# Questions and answers at a nanobody interface on a bacterial ATPase

## The surface being covered

The target is an ATPase from a Nitrospirota bacterium, or possibly one domain of it. The patch the binder covers is built from helices, strands and loops, and it is mostly greasy, with two tryptophans and several small or branched nonpolar side chains. Charged residues sit among them, so a binder here has to satisfy both kinds of neighbor.

Target sequence: MFIRLIAPESLHLGFASAGVECIPVETAQDAWPVIAESIAQPDLAILLIATTIAEPWRAELEQVQASRAFPLILEIPDLAHEPPRGADILSSLMTRFGLKV

The binder is a nanobody, a single antibody domain that makes most of its contacts through three loops, CDR1, CDR2 and CDR3. Its residues are numbered sequentially along the chain.

Starting binder sequence: QVQLVESGGGLVQAGGSLRLSCGASGTTISIYVMGWYRQASGKQRELVASIASGGIILYADSVKGRFTISRDNAKNTVYLQMNSLKPEDTAVYYCKASRIVNGRDISYWGQGTQVTVSS

In silico complex, binder last:
Amino acid sequence: MFIRLIAPESLHLGFASAGVECIPVETAQDAWPVIAESIAQPDLAILLIATTIAEPWRAELEQVQASRAFPLILEIPDLAHEPPRGADILSSLMTRFGLKV
Amino acid sequence: QVQLVESGGGLVQAGGSLRLSCGASGTTISIYVMGWYRQASGKQRELVASIASGGIILYADSVKGRFTISRDNAKNTVYLQMNSLKPEDTAVYYCKASRIVNGRDISYWGQGTQVTVSS
Repeated sequence: MFIRLIAPESLHLGFASAGVECIPVETAQDAWPVIAESIAQPDLAILLIATTIAEPWRAELEQVQASRAFPLILEIPDLAHEPPRGADILSSLMTRFGLKV
Repeated sequence: QVQLVESGGGLVQAGGSLRLSCGASGTTISIYVMGWYRQASGKQRELVASIASGGIILYADSVKGRFTISRDNAKNTVYLQMNSLKPEDTAVYYCKASRIVNGRDISYWGQGTQVTVSS
């Protein structure tokens, strides 16, 4: 199973070096096809989505999460000012949800 | 080369129905997320409906219950059945195919077909 991030490219640093598959999406309007393709992937464990990208799709994301065991769908905050390392964010999320890092 | 060709647009009275078709060549649509978008004059293009594998279908709130997206993989075609049409549905409708290849979202657009709903 793998982990994917949907976010503007500026947020990819650290996540990519931690082994997260990062898909650049710069506007929320363009995000749904990438989200839908991701949810359809049988081996996706965690889908991370930047808050600014996820915002218009929250109702749909909640429905997907309620109806499926995988992927676990999580929003990541806007980190543009002083972003923590993506690996640190990923490790914290995996610990919070009981996933091995 | 992937090509998408829309058809089925036209002029219809409010309350009427139209069925849009998007025929694909150069690939098979089953590996893509297929979508219908529309752009009314002076407005931004908006997602109307999408269909992906695994039964993942989305409709814009403004069209739920009136529009139905479907695909026929054997004919390599995606459809949009539009019922109970309103003047607000007037727009150019575009078909889009997208998938992720090597970590990047790759997409193709059709030329668009005009739908005009008269009151």

On the target, one helix supplies W32, P33, V34, A36, E37, I39 and A40. A strand contributes E21, C22, I23 and P24, while W57 and R68 lie in loops and E60 in another helix. On the binder, V33 in CDR1 sits against the target's P33, A36 and E37, and framework residue L47 against W32 and W57. In CDR2, S50 hydrogen-bonds to W32, A52 meets A36, and the backbone of G54 hydrogen-bonds to R68. In CDR3, D105 lies against V34.

Every structure and every binding outcome here is computed; nothing has been measured. Each mutant is compared with the reference, the best design so far, and replaces it only if predicted affinity increases.

## CDR2 against the tryptophans and the helix

What happens when L58, the CDR2 leucine lying against the target's W32, W57 and E60, is replaced by serine, L58S? Predicted affinity decreases sharply, and the reference stays as it is. The leucine offers a broad nonpolar surface to two tryptophans. Serine is small and polar, so it probably cannot fill that role, though the mutant's model is too uncertain to show where S58 ends up.

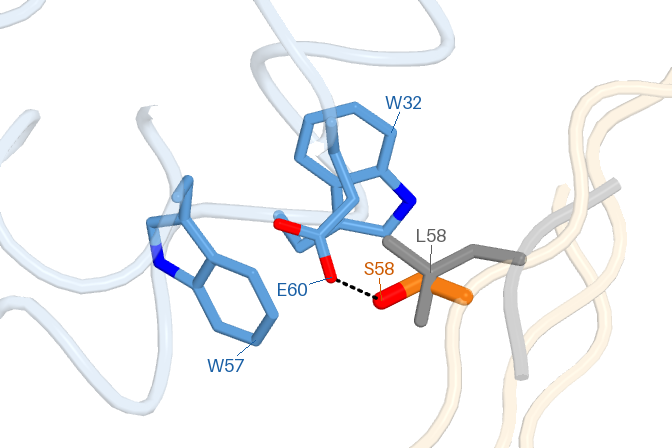
Close-up of L58S, with the old side chain gray, the new one orange and the target's W32, W57 and E60 blue. Throughout, dashed lines are the polar contacts of just the one model drawn; only those that persist from model to model count as bonds in the text.

Does a long, charged side chain do better at the same place, in a mutant that combines L58R with the CDR3 substitution G103V? Again there is a sharp decrease in predicted affinity, and neither change is kept. L58 has the contacts just described, while G103 only grazes the target's E21, C22, I23 and P24. Arginine's charge may suit the tryptophan surface poorly, but the two substitutions arrive together and the model gives no reliable contacts for either, so the loss cannot be divided between them.

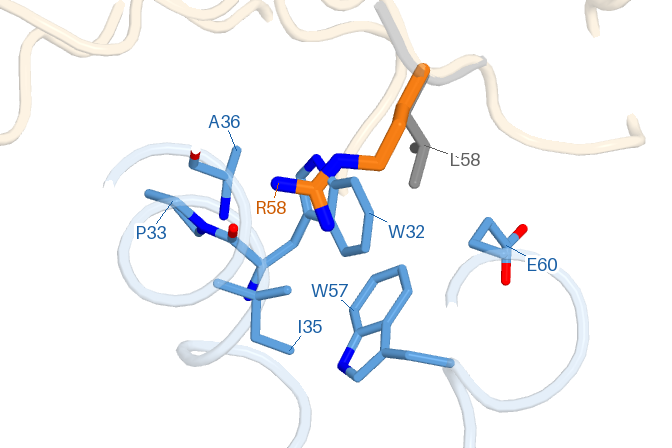
Close-up of L58R, laid onto the earlier design's pose, with the target's W32, P33, I35, A36, W57 and E60.

How much does a single methylene group matter at I56, the CDR2 isoleucine that meets the target's A36, I39, A40 and R68, when it becomes valine in I56V? By prediction, a great deal: affinity decreases sharply and I56 remains. Valine is just as nonpolar but shorter, so a plausible reason is that it fills less of the space beside the helix. No dependable new contacts can be read from the model.

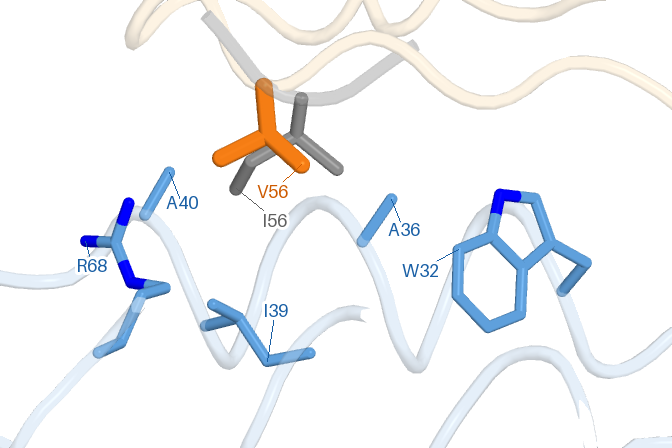
Close-up of I56V, with the target's W32, A36, I39, A40 and R68.

## CDR3 against the strand and the helix

I100 in CDR3 touches the target's I23, V34 and E37, two nonpolar residues and one acid. Could lysine, in the mutant I100K, make use of that acid? The computed answer is a sharp decrease in affinity, so the isoleucine stays. An attraction to E37 is conceivable, but lysine's charge is likely to be costly beside I23 and V34. The mutant's own contacts remain unresolved.

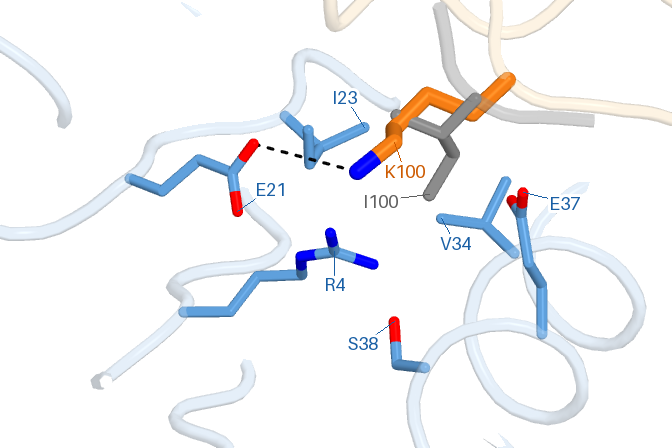
Close-up of I100K, with the target's R4, E21, I23, V34, E37 and S38.

What do N102S and G103R do together, two neighboring substitutions in CDR3? Predicted affinity stays about the same, and the reference is not replaced. Residue 102 has no steady contact with the target as either asparagine or serine. Residue 103 changes more: the glycine only skims the strand, whereas R103 settles against the target's E21 and I23, a reasonable place for a positive charge next to an acid. Elsewhere, the binder's A52 and I56 both lose their contact with A36, which may offset that gain.

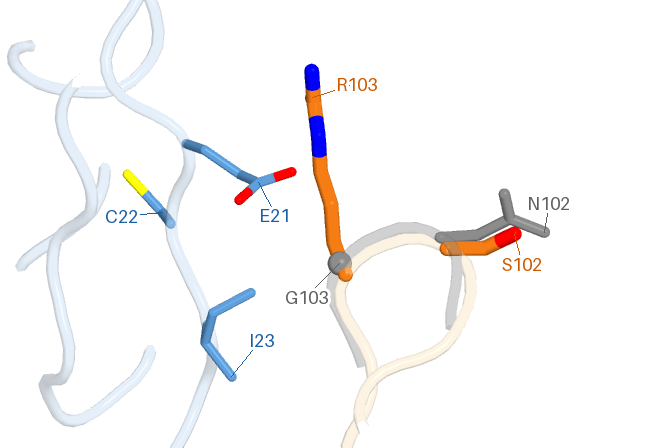
Close-up of G103R and N102S, with the target's E21, C22 and I23.

If position 100 takes a negative charge instead, in I100D, how does the mutant compare? Its predicted affinity decreases sharply, and I100 is retained. Aspartate gives up the nonpolar surface that faced I23 and V34, and it brings a negative charge toward E37, which is also negative. Both effects should be unfavorable, although the model does not place D100 with any confidence.

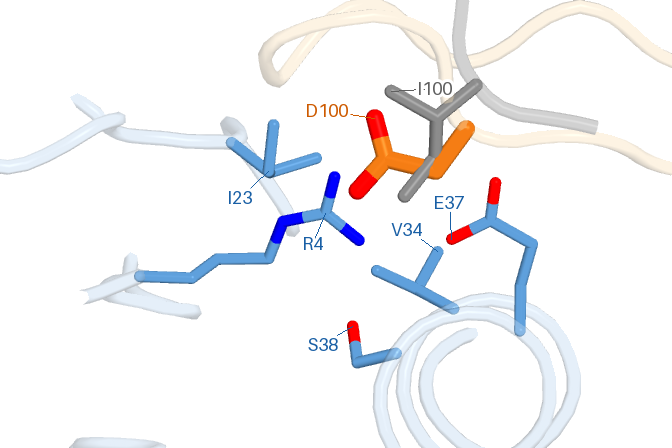
Close-up of I100D, laid onto the earlier design's pose, with the target's R4, I23, V34, E37 and S38.

## Serines, and the nonpolar positions revisited

Two serines make only slight contact with the target: S53 in CDR2 near A40, and S98 in CDR3 near P33. What follows from changing both, S53H and S98G? A sharp decrease in predicted affinity follows, and both serines stay. Such light contacts do not explain so large a loss. The mutant's uncertain model adds no clue, and nothing here shows which substitution is responsible.

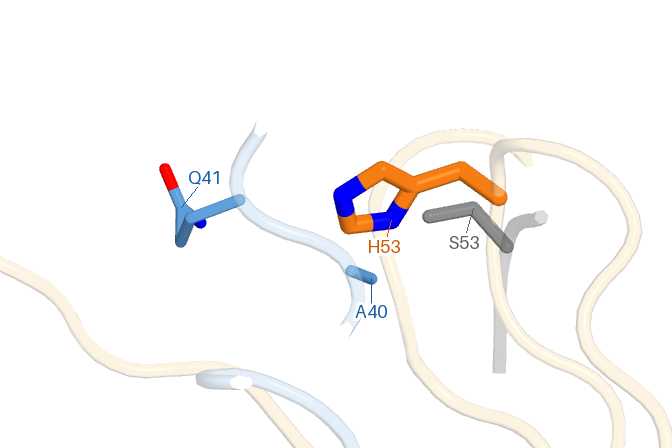
Close-up of S53H, with the target's A40 and Q41.

What if two side chains are cut back to glycine at once, S50G in CDR2 and I100G in CDR3? Predicted affinity decreases sharply, leaving the reference unchanged. In the reference, S50 hydrogen-bonds to the target's W32, and I100 lies against I23, V34 and E37. Glycine has no side chain to replace either set of contacts, which probably accounts for much of the loss, but the share belonging to each position is unknown.

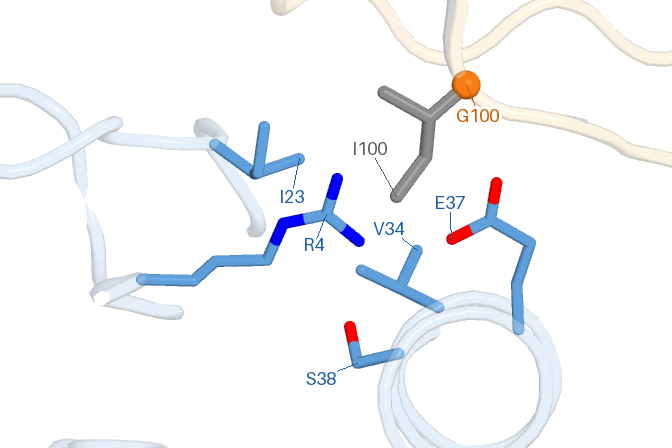
Close-up of I100G, laid onto the earlier design's pose, with the target's R4, I23, V34, E37 and S38.

Does histidine suit position 100 when I56V is present as well, in the mutant I56V, I100H? Here too predicted affinity decreases sharply, and neither substitution is carried forward. Since I56V alone already brings a sharp decrease, this result says little about histidine itself. Histidine is more polar than isoleucine and may fit less well beside I23 and V34, but that remains a guess without a confident model.

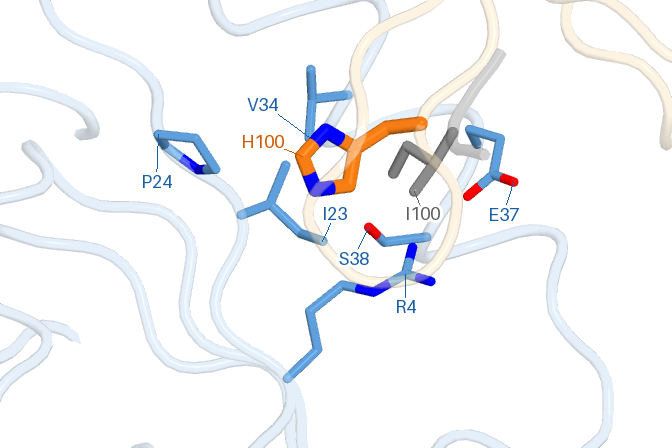
Close-up of I100H, laid onto the earlier design's pose, with the target's R4, I23, P24, V34, E37 and S38.

Can asparagine, polar but larger than serine, stand in for the leucine facing W32, W57 and E60, as in L58N? It does not appear to: predicted affinity decreases sharply and L58 is kept. Asparagine's amide is a weak substitute for a nonpolar side chain against tryptophan, the same likely problem as with serine. Its actual contacts cannot be read from the model.

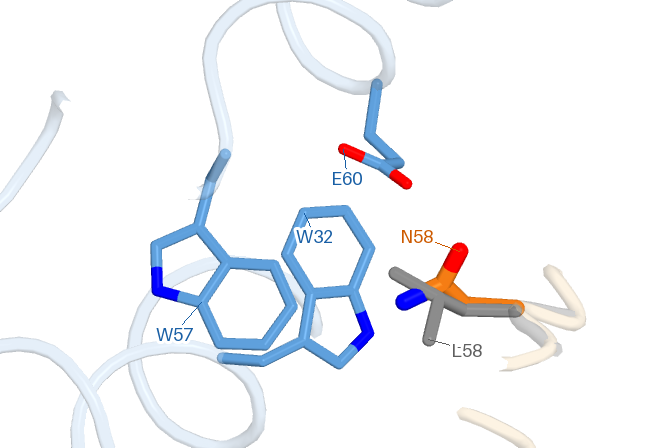
Close-up of L58N, laid onto the earlier design's pose, with the target's W32, W57 and E60.

## Position 103 beside the strand

G103 lies lightly along the target's E21, C22, I23 and P24. What does a small nonpolar side chain do there, in G103V as a single substitution? It sharply decreases predicted affinity, and the glycine stays. Valine might have been expected to like I23, but it has nothing to offer the charge on E21. That mismatch is a possible reason, not a full account, because the mutant's contacts are unresolved.

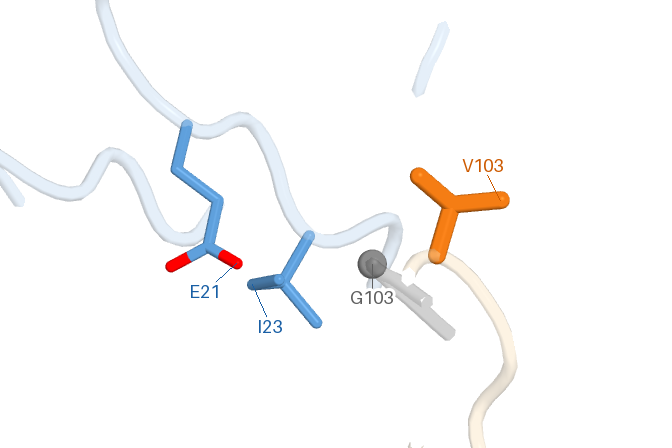
Close-up of G103V, laid onto the earlier design's pose, with the target's E21 and I23.

Back at position 100, is a larger nonpolar side chain acceptable, in I100F? Predicted affinity decreases sharply once more, so the reference keeps its isoleucine. Phenylalanine preserves the greasy character but is bulkier, flat and aromatic. Being nonpolar therefore seems insufficient beside I23, V34 and E37, and size or shape probably matters too. The model does not show how F100 is accommodated.

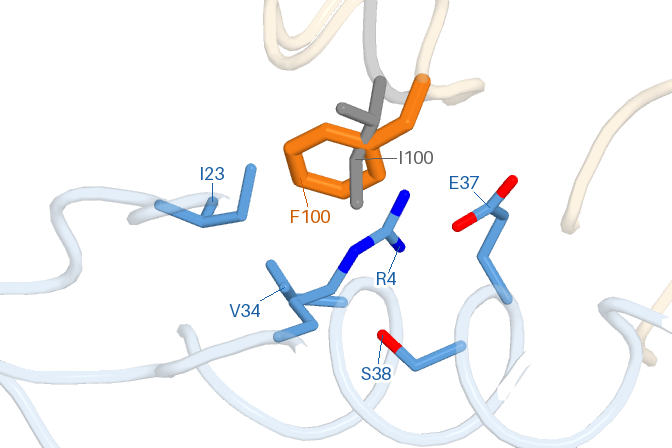
Close-up of I100F, with the target's R4, I23, V34, E37 and S38.

Would a longer nonpolar side chain at position 103 reach the strand better than valine, in G103L? The prediction is another sharp decrease in affinity, and G103 remains. Like valine, leucine could in principle meet I23 but cannot answer the charge of E21. With no trustworthy arrangement for L103, that is as far as the explanation goes.

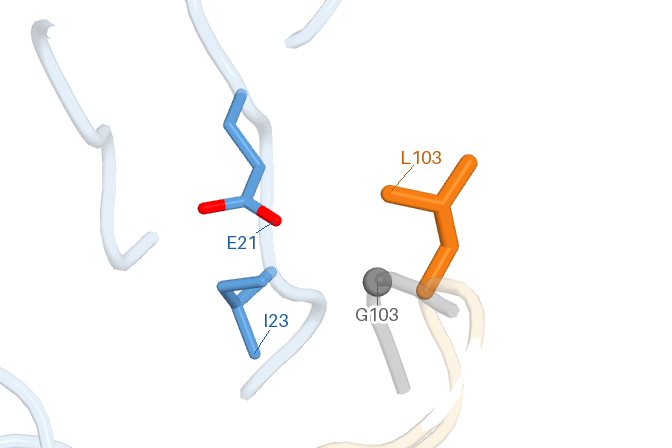
Close-up of G103L, laid onto the earlier design's pose, with the target's E21 and I23.

How does a small polar residue at position 103 fare alongside the shortened CDR2 side chain, in I56V, G103S? Predicted affinity decreases sharply, and the reference is unchanged. I56V is enough to produce a sharp decrease by itself, so the effect of serine beside E21 and I23 stays hidden. The model gives no reliable contacts for either new residue.

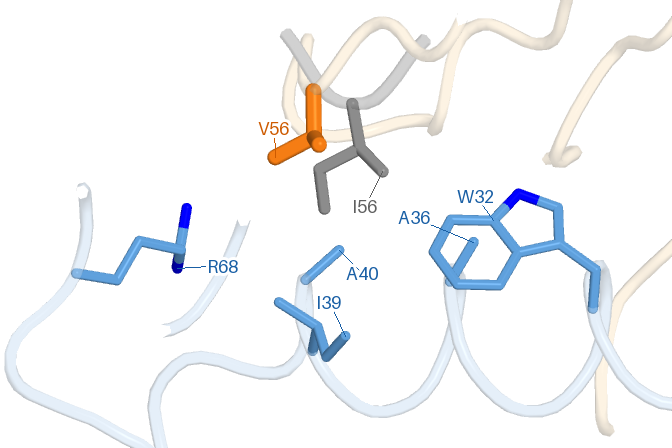
Close-up of I56V, with the target's W32, A36, I39, A40 and R68.

And arginine alone at position 103, G103R, with N102 left in place? This time predicted affinity increases, and G103R is carried into the new reference. Where glycine only brushed the strand, R103 lies firmly against the target's E21 and I23. Its positive charge suits the acid, and its long chain can also cover nonpolar surface. With N102S added, the same arginine showed no clear gain, which suggests that N102 is better kept, even though it has no steady contact to explain why.

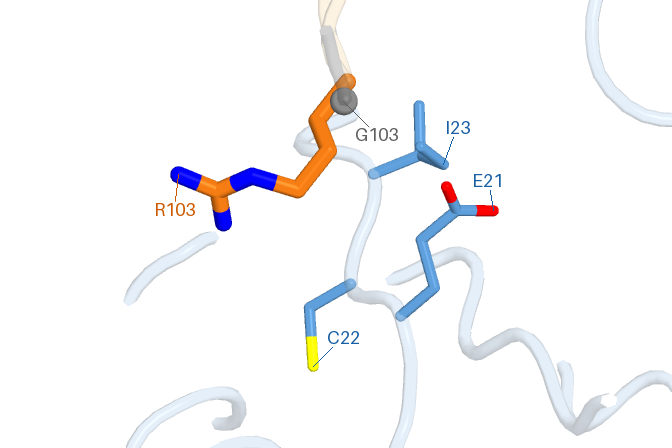
Close-up of G103R, with the target's E21, C22 and I23.

## Around P33, and CDR2 once more

Starting from the reference with R103, what do I29V in CDR1 and S98T in CDR3 do as a pair? Predicted affinity increases again, and both substitutions join the reference. Residue 29 has no steady target contact before or after. S98 barely reached the target's P33, while T98 rests against it, perhaps because threonine's extra methyl group adds nonpolar surface. The contacts point toward position 98, but the pair was never separated, so I29V may contribute as well.

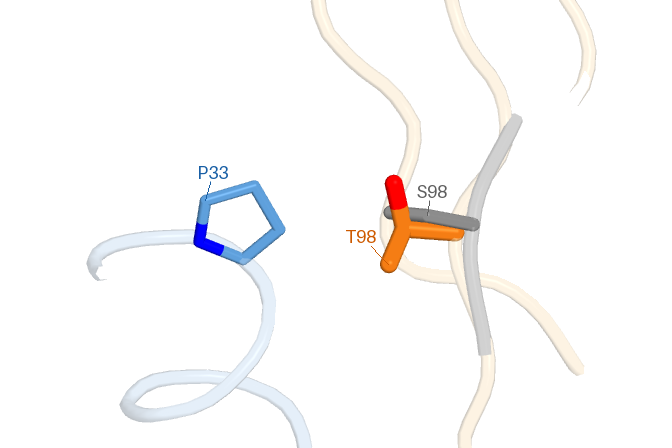
Close-up of S98T, with the target's P33.

In this reference, I56 meets the target's I39 and A40, and T98 meets P33. What if both become large aromatics, I56Y and T98F? Predicted affinity decreases sharply, despite several new contacts, and neither substitution is kept. Y56 now touches W32, I39 and V64, and F98 reaches P33, V34 and E37. Meanwhile the binder's V33 loses P33, L47 loses W57, and the backbone hydrogen bond from G54 to R68 disappears. The added bulk probably disturbs neighboring contacts, though which aromatic does so is unclear.

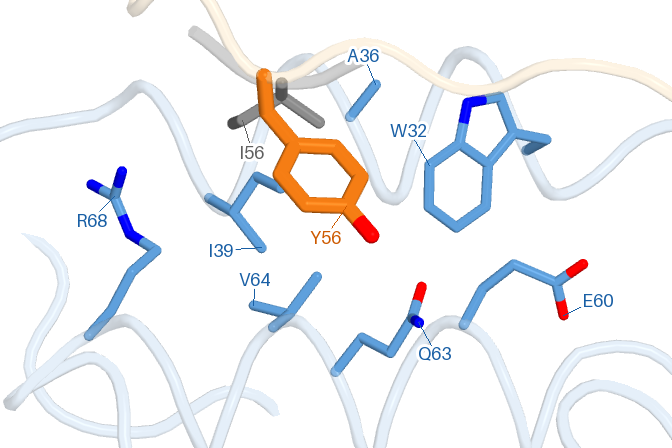
Close-up of I56Y, with the target's W32, A36, I39, E60, Q63, V64 and R68.

Does phenylalanine at position 56 work when combined with asparagine at position 58, in I56F, L58N? No: predicted affinity decreases sharply, and the reference stands. F56 gathers contacts with W32, A36, I39 and V64, but N58 keeps only W32 and gives up W57 and E60. The G54 hydrogen bond to R68 is lost again. Replacing a nonpolar side chain with a polar one at 58 likely hurts, as L58N alone did; the part played by F56 cannot be separated.

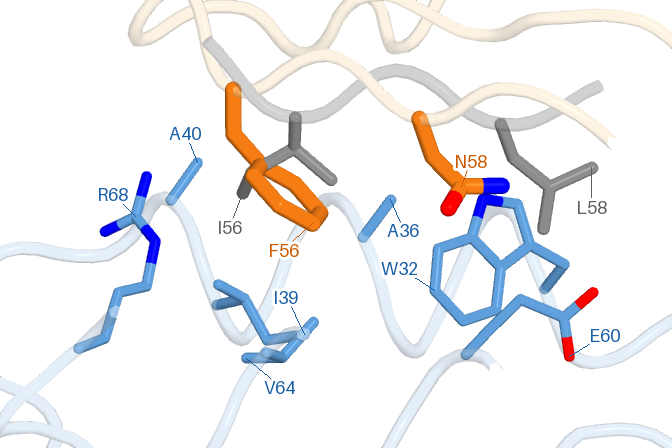
Close-up of I56F and L58N, with the target's W32, A36, I39, A40, E60, V64 and R68.

## The complete design

The best design overall is the reference carrying G103R, I29V and S98T. Its predicted affinity is far higher than that of the starting nanobody. The computed interface also includes a salt bridge between the binder's R104 and the target's E9, but R104 was never varied, so its contribution is untested.

Final binder sequence: QVQLVESGGGLVQAGGSLRLSCGASGTTVSIYVMGWYRQASGKQRELVASIASGGIILYADSVKGRFTISRDNAKNTVYLQMNSLKPEDTAVYYCKATRIVNRRDISYWGQGTQVTVSS

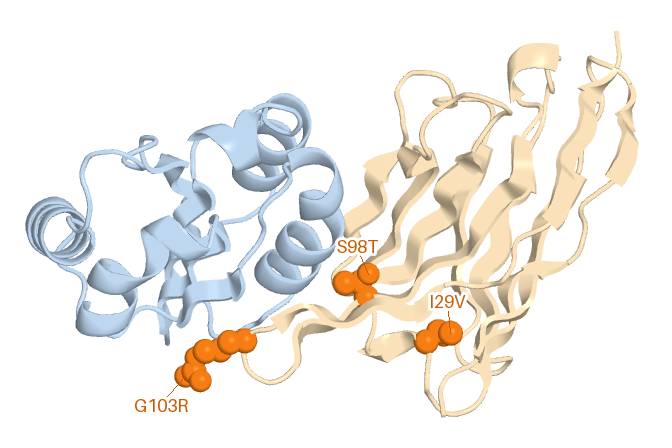
The whole final complex, with the target pale blue, the binder pale orange and the side chains that differ from the start shown as orange spheres.

## What this target wants from a binder

The predictions favor leucine at position 58, where a nonpolar side chain faces W32 and W57. Serine and asparagine each fail there alone; arginine was seen only alongside G103V, which is harmful by itself. At 56 they favor isoleucine: valine alone is too little, while tyrosine and phenylalanine did poorly only in combinations, both of which lost the G54 hydrogen bond to R68.

Position 100 also favors isoleucine, next to I23, V34 and E37. Lysine, aspartate and phenylalanine each bring a sharp predicted loss, so both charge and aromatic bulk are best avoided. Glycine and histidine look unpromising, but were tried only in pairs.

At 103, the predictions favor a long, positively charged side chain beside E21 and I23, and they disfavor valine and leucine. Keeping N102 next to it appears wise. Threonine at 98 is a reasonable choice against P33, with the reservation that its gain is shared with I29V.

More contacts do not guarantee a better prediction. On this surface, the favored changes strengthen light contacts at the edge of CDR3 while leaving the nonpolar residues at 56, 58 and 100 alone.